# A nanobody against the RelG toxin

The surface this nanobody covers on RelG, a toxin from Methanomicrobiales, is mostly helical, with a little strand alongside. It mixes hydrophobic patches with charged side chains, chiefly arginines.

Target sequence: MTYTVTYTARARRDLQNLPPEAARRIIRSVAGIRENPYRHVRKLAGFSRTPVYRLRVGQYRVVLTIEDERLLILVLEAGHRSSIYR

Starting nanobody: QVQLVESVGGLVQPGDSLRLSCAASGPTFSSYDMAWFRQVPGKEREFVSHISPGGSTNYADSVEGRFTISRDSAKRTVYLQMNTLAPEDTAAYYCAAALLLDPDDPGDLLLQSWGQGTLVTVSS

The two are predicted to dock like this:
Amino acid sequence: MTYTVTYTARARRDLQNLPPEAARRIIRSVAGIRENPYRHVRKLAGFSRTPVYRLRVGQYRVVLTIEDERLLILVLEAGHRSSIYR
Amino acid sequence: QVQLVESVGGLVQPGDSLRLSCAASGPTFSSYDMAWFRQVPGKEREFVSHISPGGSTNYADSVEGRFTISRDSAKRTVYLQMNTLAPEDTAAYYCAAALLLDPDDPGDLLLQSWGQGTLVTVSS
């Protein structure tokens, strides 16, 4: 089963604000988890009715949700680890 | 931040060829996907072609087989060779630096910067 990746408007802006090499690494890494997303992410604690996960990409962090019924990975945010605290 | 400057376009006859170039300045040319878009006044910009940092290319159906995108990392330049031009190809052509979000949807580019555009007119 391969998940489809979608980026929110916030995530797109975040990627635009990163060095292009970093943004490209993030995009490739997110694409790389599509067949087994749960093996590569860590669940974040919170109040959300929808669980939120984190993917580590070197010094960068990607915040995303996973919807199994739609086979959808939705990227919510991306940034340097100092900007996305975990 | 990358700055992009397109070559001067032109007025040509149907069946002619024209080559556009786009010179990039700034430190990150080799990391961007590069693309060409075009716009007819009163219409939305449309995707024409894309080339990845590694050289993979994609084309809109309307230009595939007639147009060729290429890049030269040493000259920090991207080219669009337009062959067999028709009046329908008349448009302002824009070079763009971008990030390809999905290889299966090459028109969904996260755009970083645009050139000023250059007019190509194919007479009837």

All structures and binding changes here come from computation, not from lab measurements. Residues are numbered sequentially along each chain, without an antibody numbering scheme. Mutations are always in the binder, and target residues are marked as such. Each variant is built on and compared with the reference, the best design so far.

## CDR1 and the CDR3 leucines

Binder T28 and Y32 both rest against target P20, while L100 only grazes target I27. What happens to binding with T28Y, Y32D and L100K together?

Prediction: It likely goes down. The variant has no reliable pose, so its contacts cannot be read. New charges near hydrophobic surface may be costly, but no single mutation can be blamed.

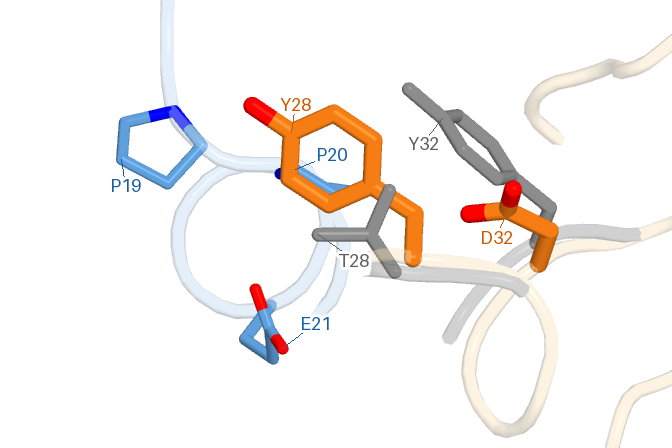
T28Y and Y32D overlaid on the earlier pose near target P19, P20 and E21, with old side chains gray, new ones orange and target residues blue. Dashes in these pictures mark polar contacts in a single prediction; the text counts only contacts that most of the models share.

Binder L110 packs against target R12, L15 and Q16. Is L110F an upgrade?

Prediction: No, a downgrade. The complex becomes uncertain, perhaps because a rigid ring fits this spot less well than leucine.

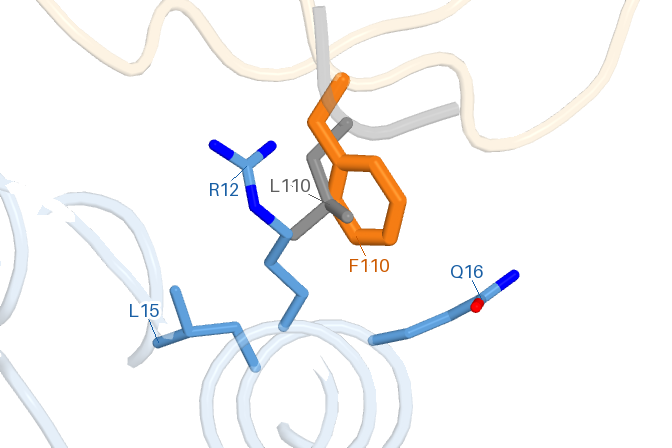
L110F beside target R12, L15 and Q16.

Binder Y32 lies against target P20. Does the nanobody attach better after Y32L?

Prediction: No, it attaches less well, and no dependable pose emerges. Aromatic rings often stack well on proline, which may be what leucine cannot replace.

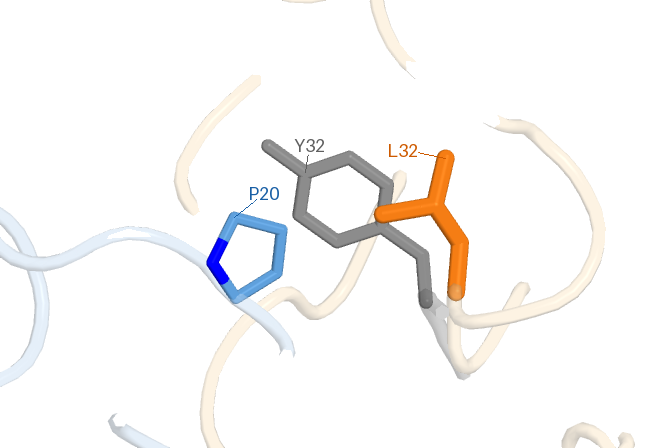
Y32L overlaid on the earlier pose beside target P20.

Binder L100 grazes target I27, L101 packs on target Y7 and I27, and L111 makes a backbone hydrogen bond to target Q16. What is the expected outcome of L100F, L101F and L111F?

Prediction: Likely impaired relative to the reference. The binder cannot be placed with confidence. The added rings may crowd the loop, though their effects cannot be separated.

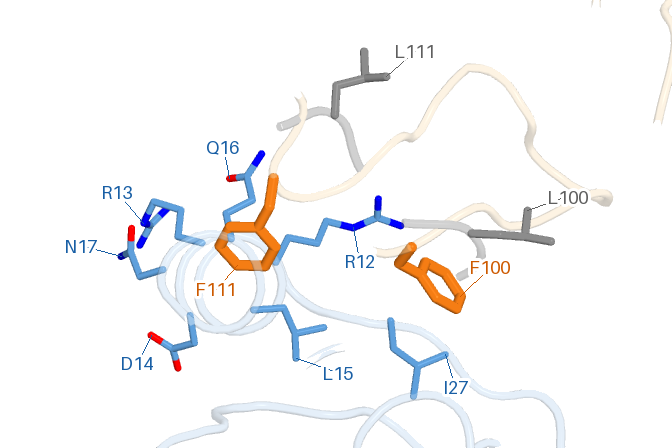
L111F and L100F overlaid on the earlier pose, with target R12 through N17 and I27.

Binder L100 has only that faint contact with target I27. What happens to binding with L100T alone?

Prediction: It likely goes up, and this variant becomes the reference. T100 still hardly reaches target I27, but binder P103 now packs on target A31. The benefit may be indirect, with the smaller, more polar residue helping the loop settle.

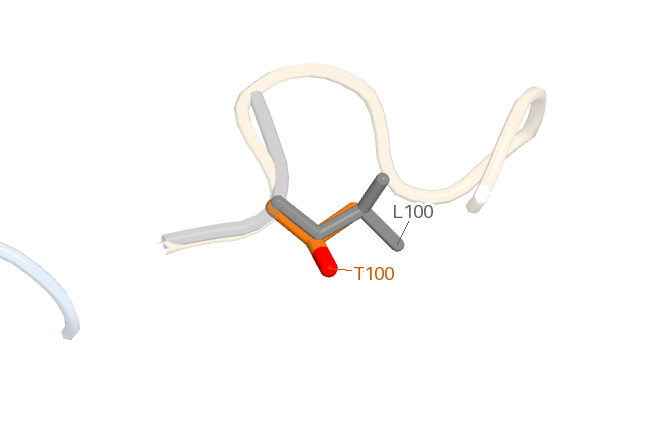
L100T, with no target residue near enough to draw.

In this reference, binder Y32 touches target P20, L101 touches target Y7 and I27, and L110 touches target R12 and Q16. Is the combination of Y32S, L101V and L110F an upgrade?

Prediction: No, a large downgrade, with no trustworthy pose. Other variants already point to positions 32 and 110 as sensitive, while the role of L101V is unresolved.

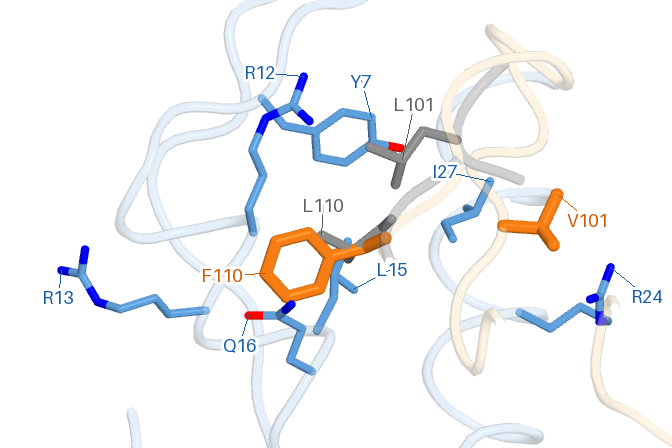
L110F and L101V overlaid on the earlier pose, with target residues including Y7, R12, Q16 and I27.

## The ends of CDR3

Binder Q112 packs against target Q16. Does the nanobody attach better after Q112I?

Prediction: Yes, it attaches better, and I112 joins T100 in the reference. The contact partner is unchanged. Isoleucine may offer a firmer nonpolar surface for the carbon portion of target Q16.

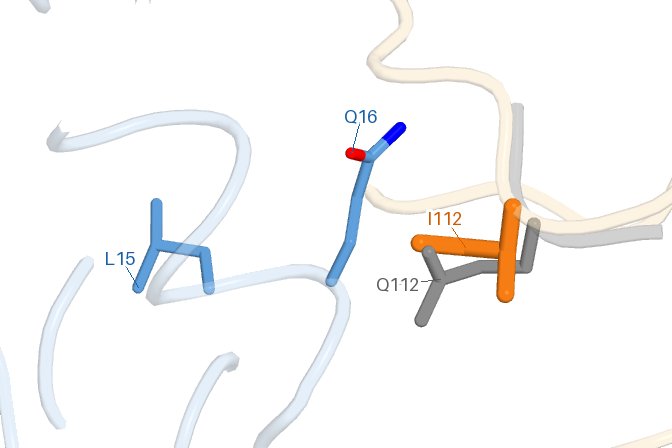
Q112I beside target L15 and Q16.

Binder A98 just brushes target R24. What outcome is expected from A98L?

Prediction: Likely much impaired relative to the reference. L98 finds no stable target contact. Binder D108 gains a salt bridge to target R12, but binder P53 leaves target R24 and binder L101 leaves target Y7. Leucine seems to disturb how the loops sit.

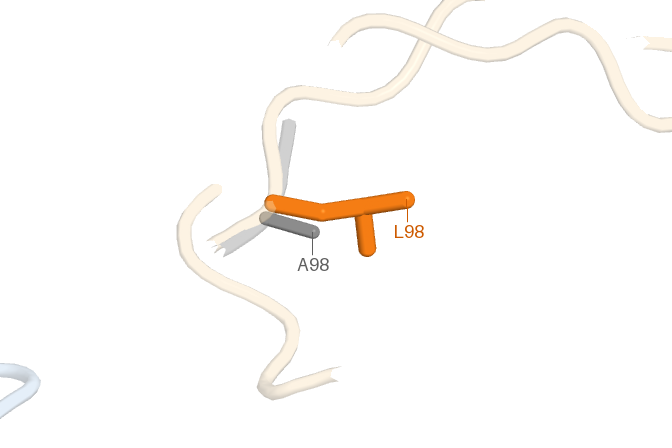
A98L, with no target residue close enough to show.

Binder I112 rests on target Q16. What happens to binding with its isomer, in I112L?

Prediction: It likely goes down. L112 leaves target Q16 and only skims target P20. Binder L99 gains target A23 and R24, and D108 pairs with target R12, but binder S31, P53 and D102 lose contacts with target P20, R24 and R34, respectively. Isoleucine's branch near the backbone may matter as much as its hydrophobicity.

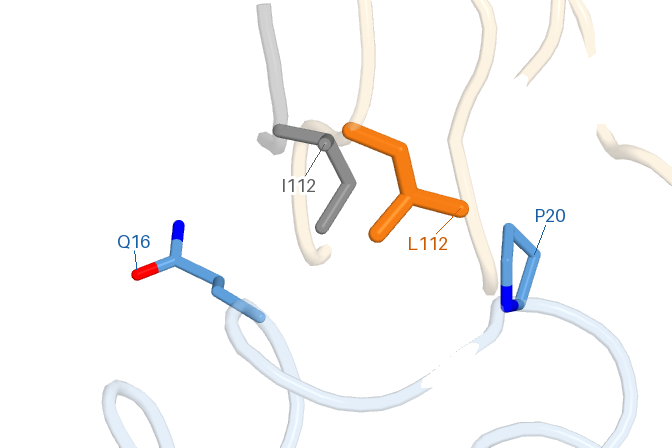
I112L with target Q16 and P20.

## The helix from target P20 to R28

Binder S31 packs on target P20 and E21, hydrogen bonds to E21, and makes a backbone hydrogen bond to target R24. Binder P53 touches target R24, and L99 touches target I27. Is the combination of S31V, P53Y and L99F an upgrade?

Prediction: Yes, an upgrade, and all three are carried forward. V31 gives up the hydrogen bond to target E21 but keeps the other contacts. Y53 packs along target R24 and R28 and hydrogen bonds to R28, while F99 spreads over target P20, A23, R24 and I27. Binder L101 and D108 gain contacts with target R12, and binder D102 loses its salt bridge to target R34. Broader coverage of the helix plausibly helps, though the credit belongs to the set.

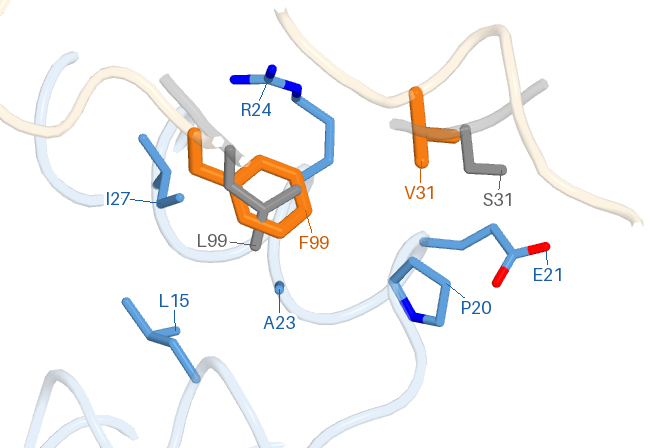
L99F and S31V with target L15, P20, E21, A23, R24 and I27.

Binder T28 touches target P20, F99 spans that helical patch, and I112 meets target Q16. Does the nanobody attach better after T28K, F99L and I112G?

Prediction: No, it attaches far less well. K28 forms a salt bridge with target E21, but L99 covers only target A23 and I27, G112 has no lasting contact, and binder Y53 stops packing on target R28. The new charge pair apparently cannot repay the lost packing.

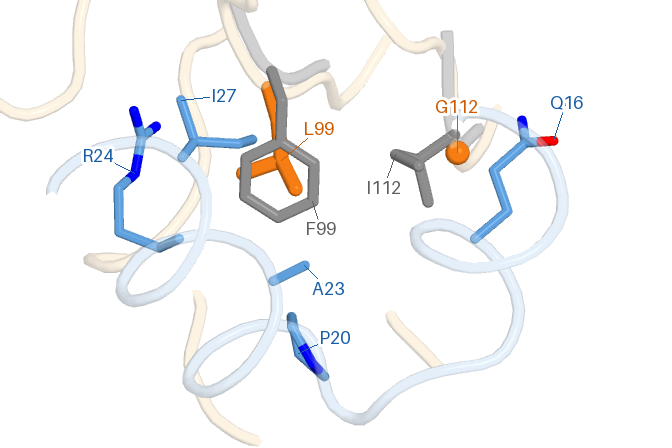
F99L and I112G with target Q16, P20, A23, R24 and I27.

Binder T28 packs on target P20, and V31 on target P20 and E21. Backbone hydrogen bonds join V31 to target R24 and binder L111 to target Q16. What is expected from T28M, V31M and L111N?

Prediction: Likely much impaired relative to the reference. Both backbone bonds survive, but M28 only brushes target P20 and E21, and M31 packs on target R24 instead of that pair. Long, flexible side chains may suit this spot poorly, although N111 could also contribute.

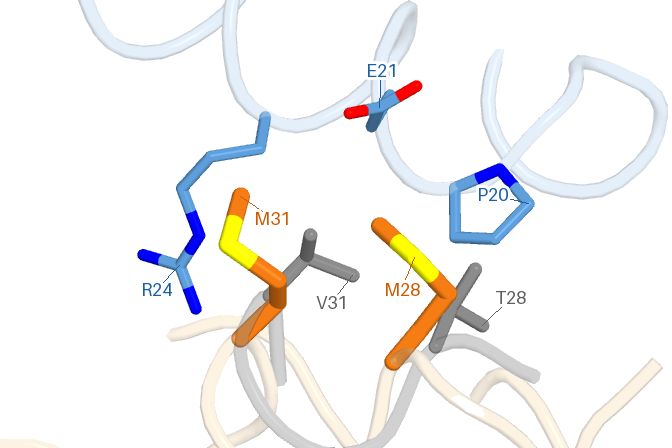
V31M and T28M near target P20, E21 and R24.

## Around target Q16, R24 and R28

In the present reference, binder L110 contacts target R12, L15 and Q16. What happens to binding with L110F in this setting?

Prediction: It likely goes down again. F110 keeps target R12 and Q16 but misses L15. Binder L111 and I112 lose their contacts with target Q16, and binder F99 loses target P20, suggesting that the ring pushes its neighbors out of place.

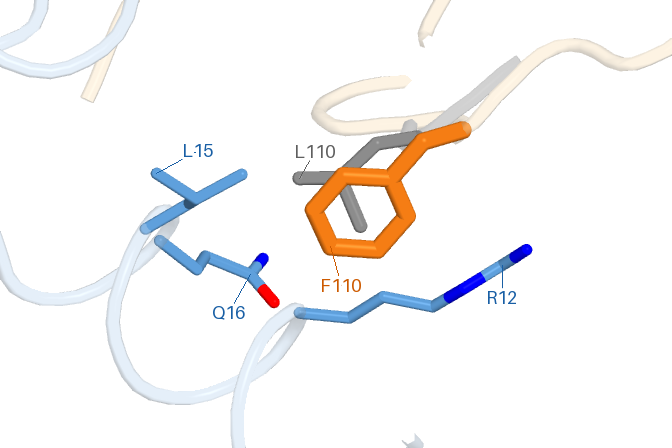
L110F with target R12, L15 and Q16.

Binder V31 packs on target P20 and E21, with a backbone bond to target R24. Is V31I an upgrade?

Prediction: No, a downgrade. I31 retains those contacts, but binder T28, Y53 and I112 lose their packing on target P20, R28 and Q16, respectively. Even one extra carbon may be enough to shift the binder.

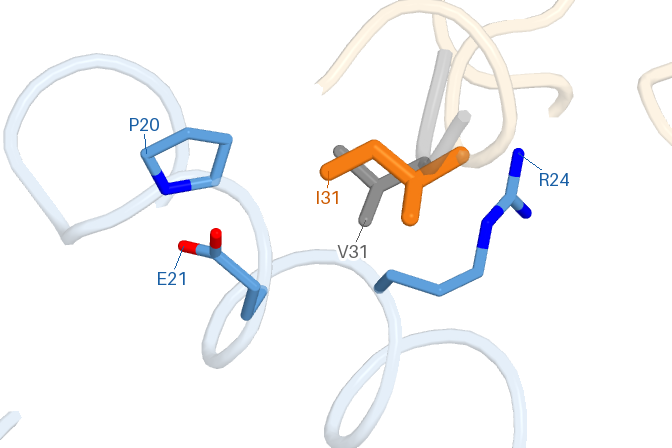
V31I beside target P20, E21 and R24.

Binder Y53 packs on target R24 and R28 and hydrogen bonds to R28. Does the nanobody attach better after Y53F?

Prediction: No, it attaches less well. The ring still lies against both arginines, but the hydrogen bond is gone. Because only the hydroxyl is removed, that group probably contributes.

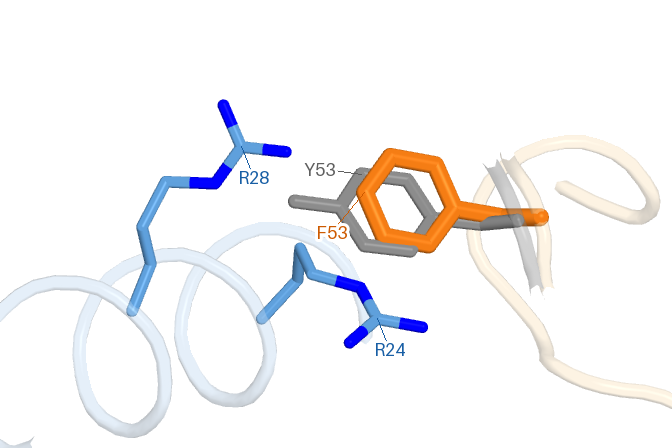
Y53F with target R24 and R28.

## Along CDR3

Binder A98 remains in marginal contact with target R24. What outcome is expected from A98I?

Prediction: Likely comparable to the reference, which keeps alanine. I98 has no consistent target contact. Binder V31 gains packing on target R24, while binder Y53 loses its hydrogen bond to target R28 and binder I112 loses target Q16. The contacts do not explain why this is tolerated when leucine, in an earlier reference, was not.

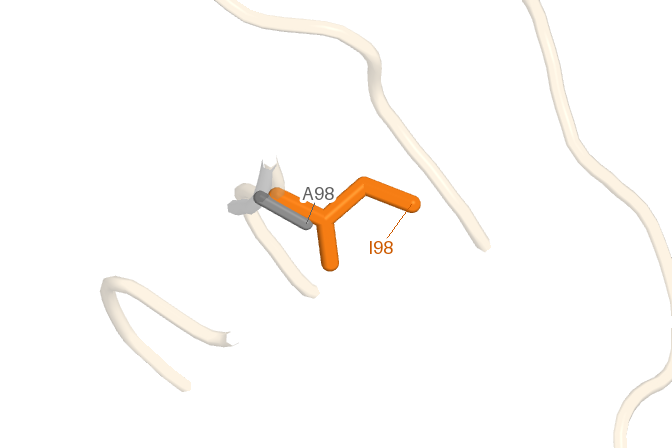
A98I, with no target residue within drawing range.

Binder L101 packs on target Y7, R12 and I27, P103 skims target A31 and R34, and D108 forms a salt bridge with target R12. What happens to binding with L101I, P103A and D108F?

Prediction: It likely drops sharply. I101 keeps the same partners and A103 still brushes target R34, but F108 makes no steady contact. The lost salt bridge is a plausible cause, though it is not tested alone.

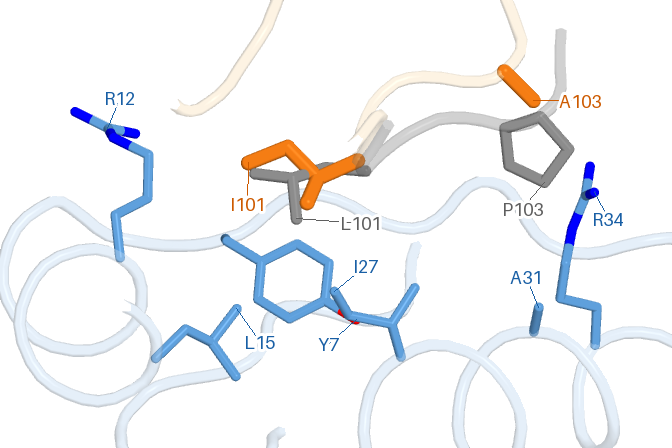
L101I and P103A with target Y7, R12, L15, I27, A31 and R34.

Binder P103 only lightly touches target A31 and R34. Is P103A by itself an upgrade?

Prediction: No, more of a sidegrade, and the reference keeps proline. A103 has no stable target contact, so these light touches seem dispensable. That points to D108F, L101I or their combined effect in the preceding variant.

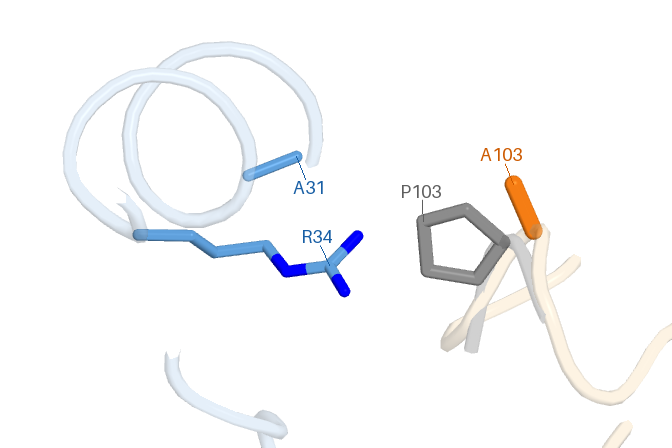
P103A near target A31 and R34.

## What this target wants

The best design overall carries S31V, P53Y, L99F, L100T and Q112I. It is predicted to bind far better than the starting nanobody, with a confidently modelled interface.

Final nanobody: QVQLVESVGGLVQPGDSLRLSCAASGPTFSVYDMAWFRQVPGKEREFVSHISYGGSTNYADSVEGRFTISRDSAKRTVYLQMNTLAPEDTAAYYCAAAFTLDPDDPGDLLLISWGQGTLVTVSS

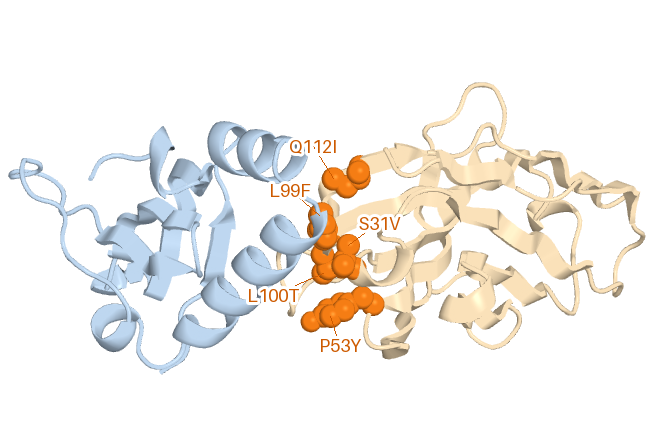
The final complex, with the target pale blue, the binder pale orange and side chains that differ from the start as orange spheres.

The predictions favor close packing along the target helix from P20 to R28. Binder T28, a compact V31 and an aromatic Y32 gather around target P20. Binder F99 covers the patch extending to target I27, and Y53 offers a ring and a hydroxyl to target R28.

Beside that helix, they favor aliphatic side chains of the right shape: binder L101 against target Y7, R12 and I27, L110 against target R12, L15 and Q16, and I112 against target Q16. The binder's L111 backbone also bonds to target Q16. Threonine is preferred to leucine at binder position 100, while 103 tolerates alanine. Binder D33, D104 and D108 pair with target R24, R34 and R12, respectively, though none is mutated in isolation.

The predictions argue against phenylalanine at binder position 110, residues larger than valine at 31, leucine at 32, 98 or 112, and removing the hydroxyl at 53. On this surface, a close fit appears to count for more than added bulk.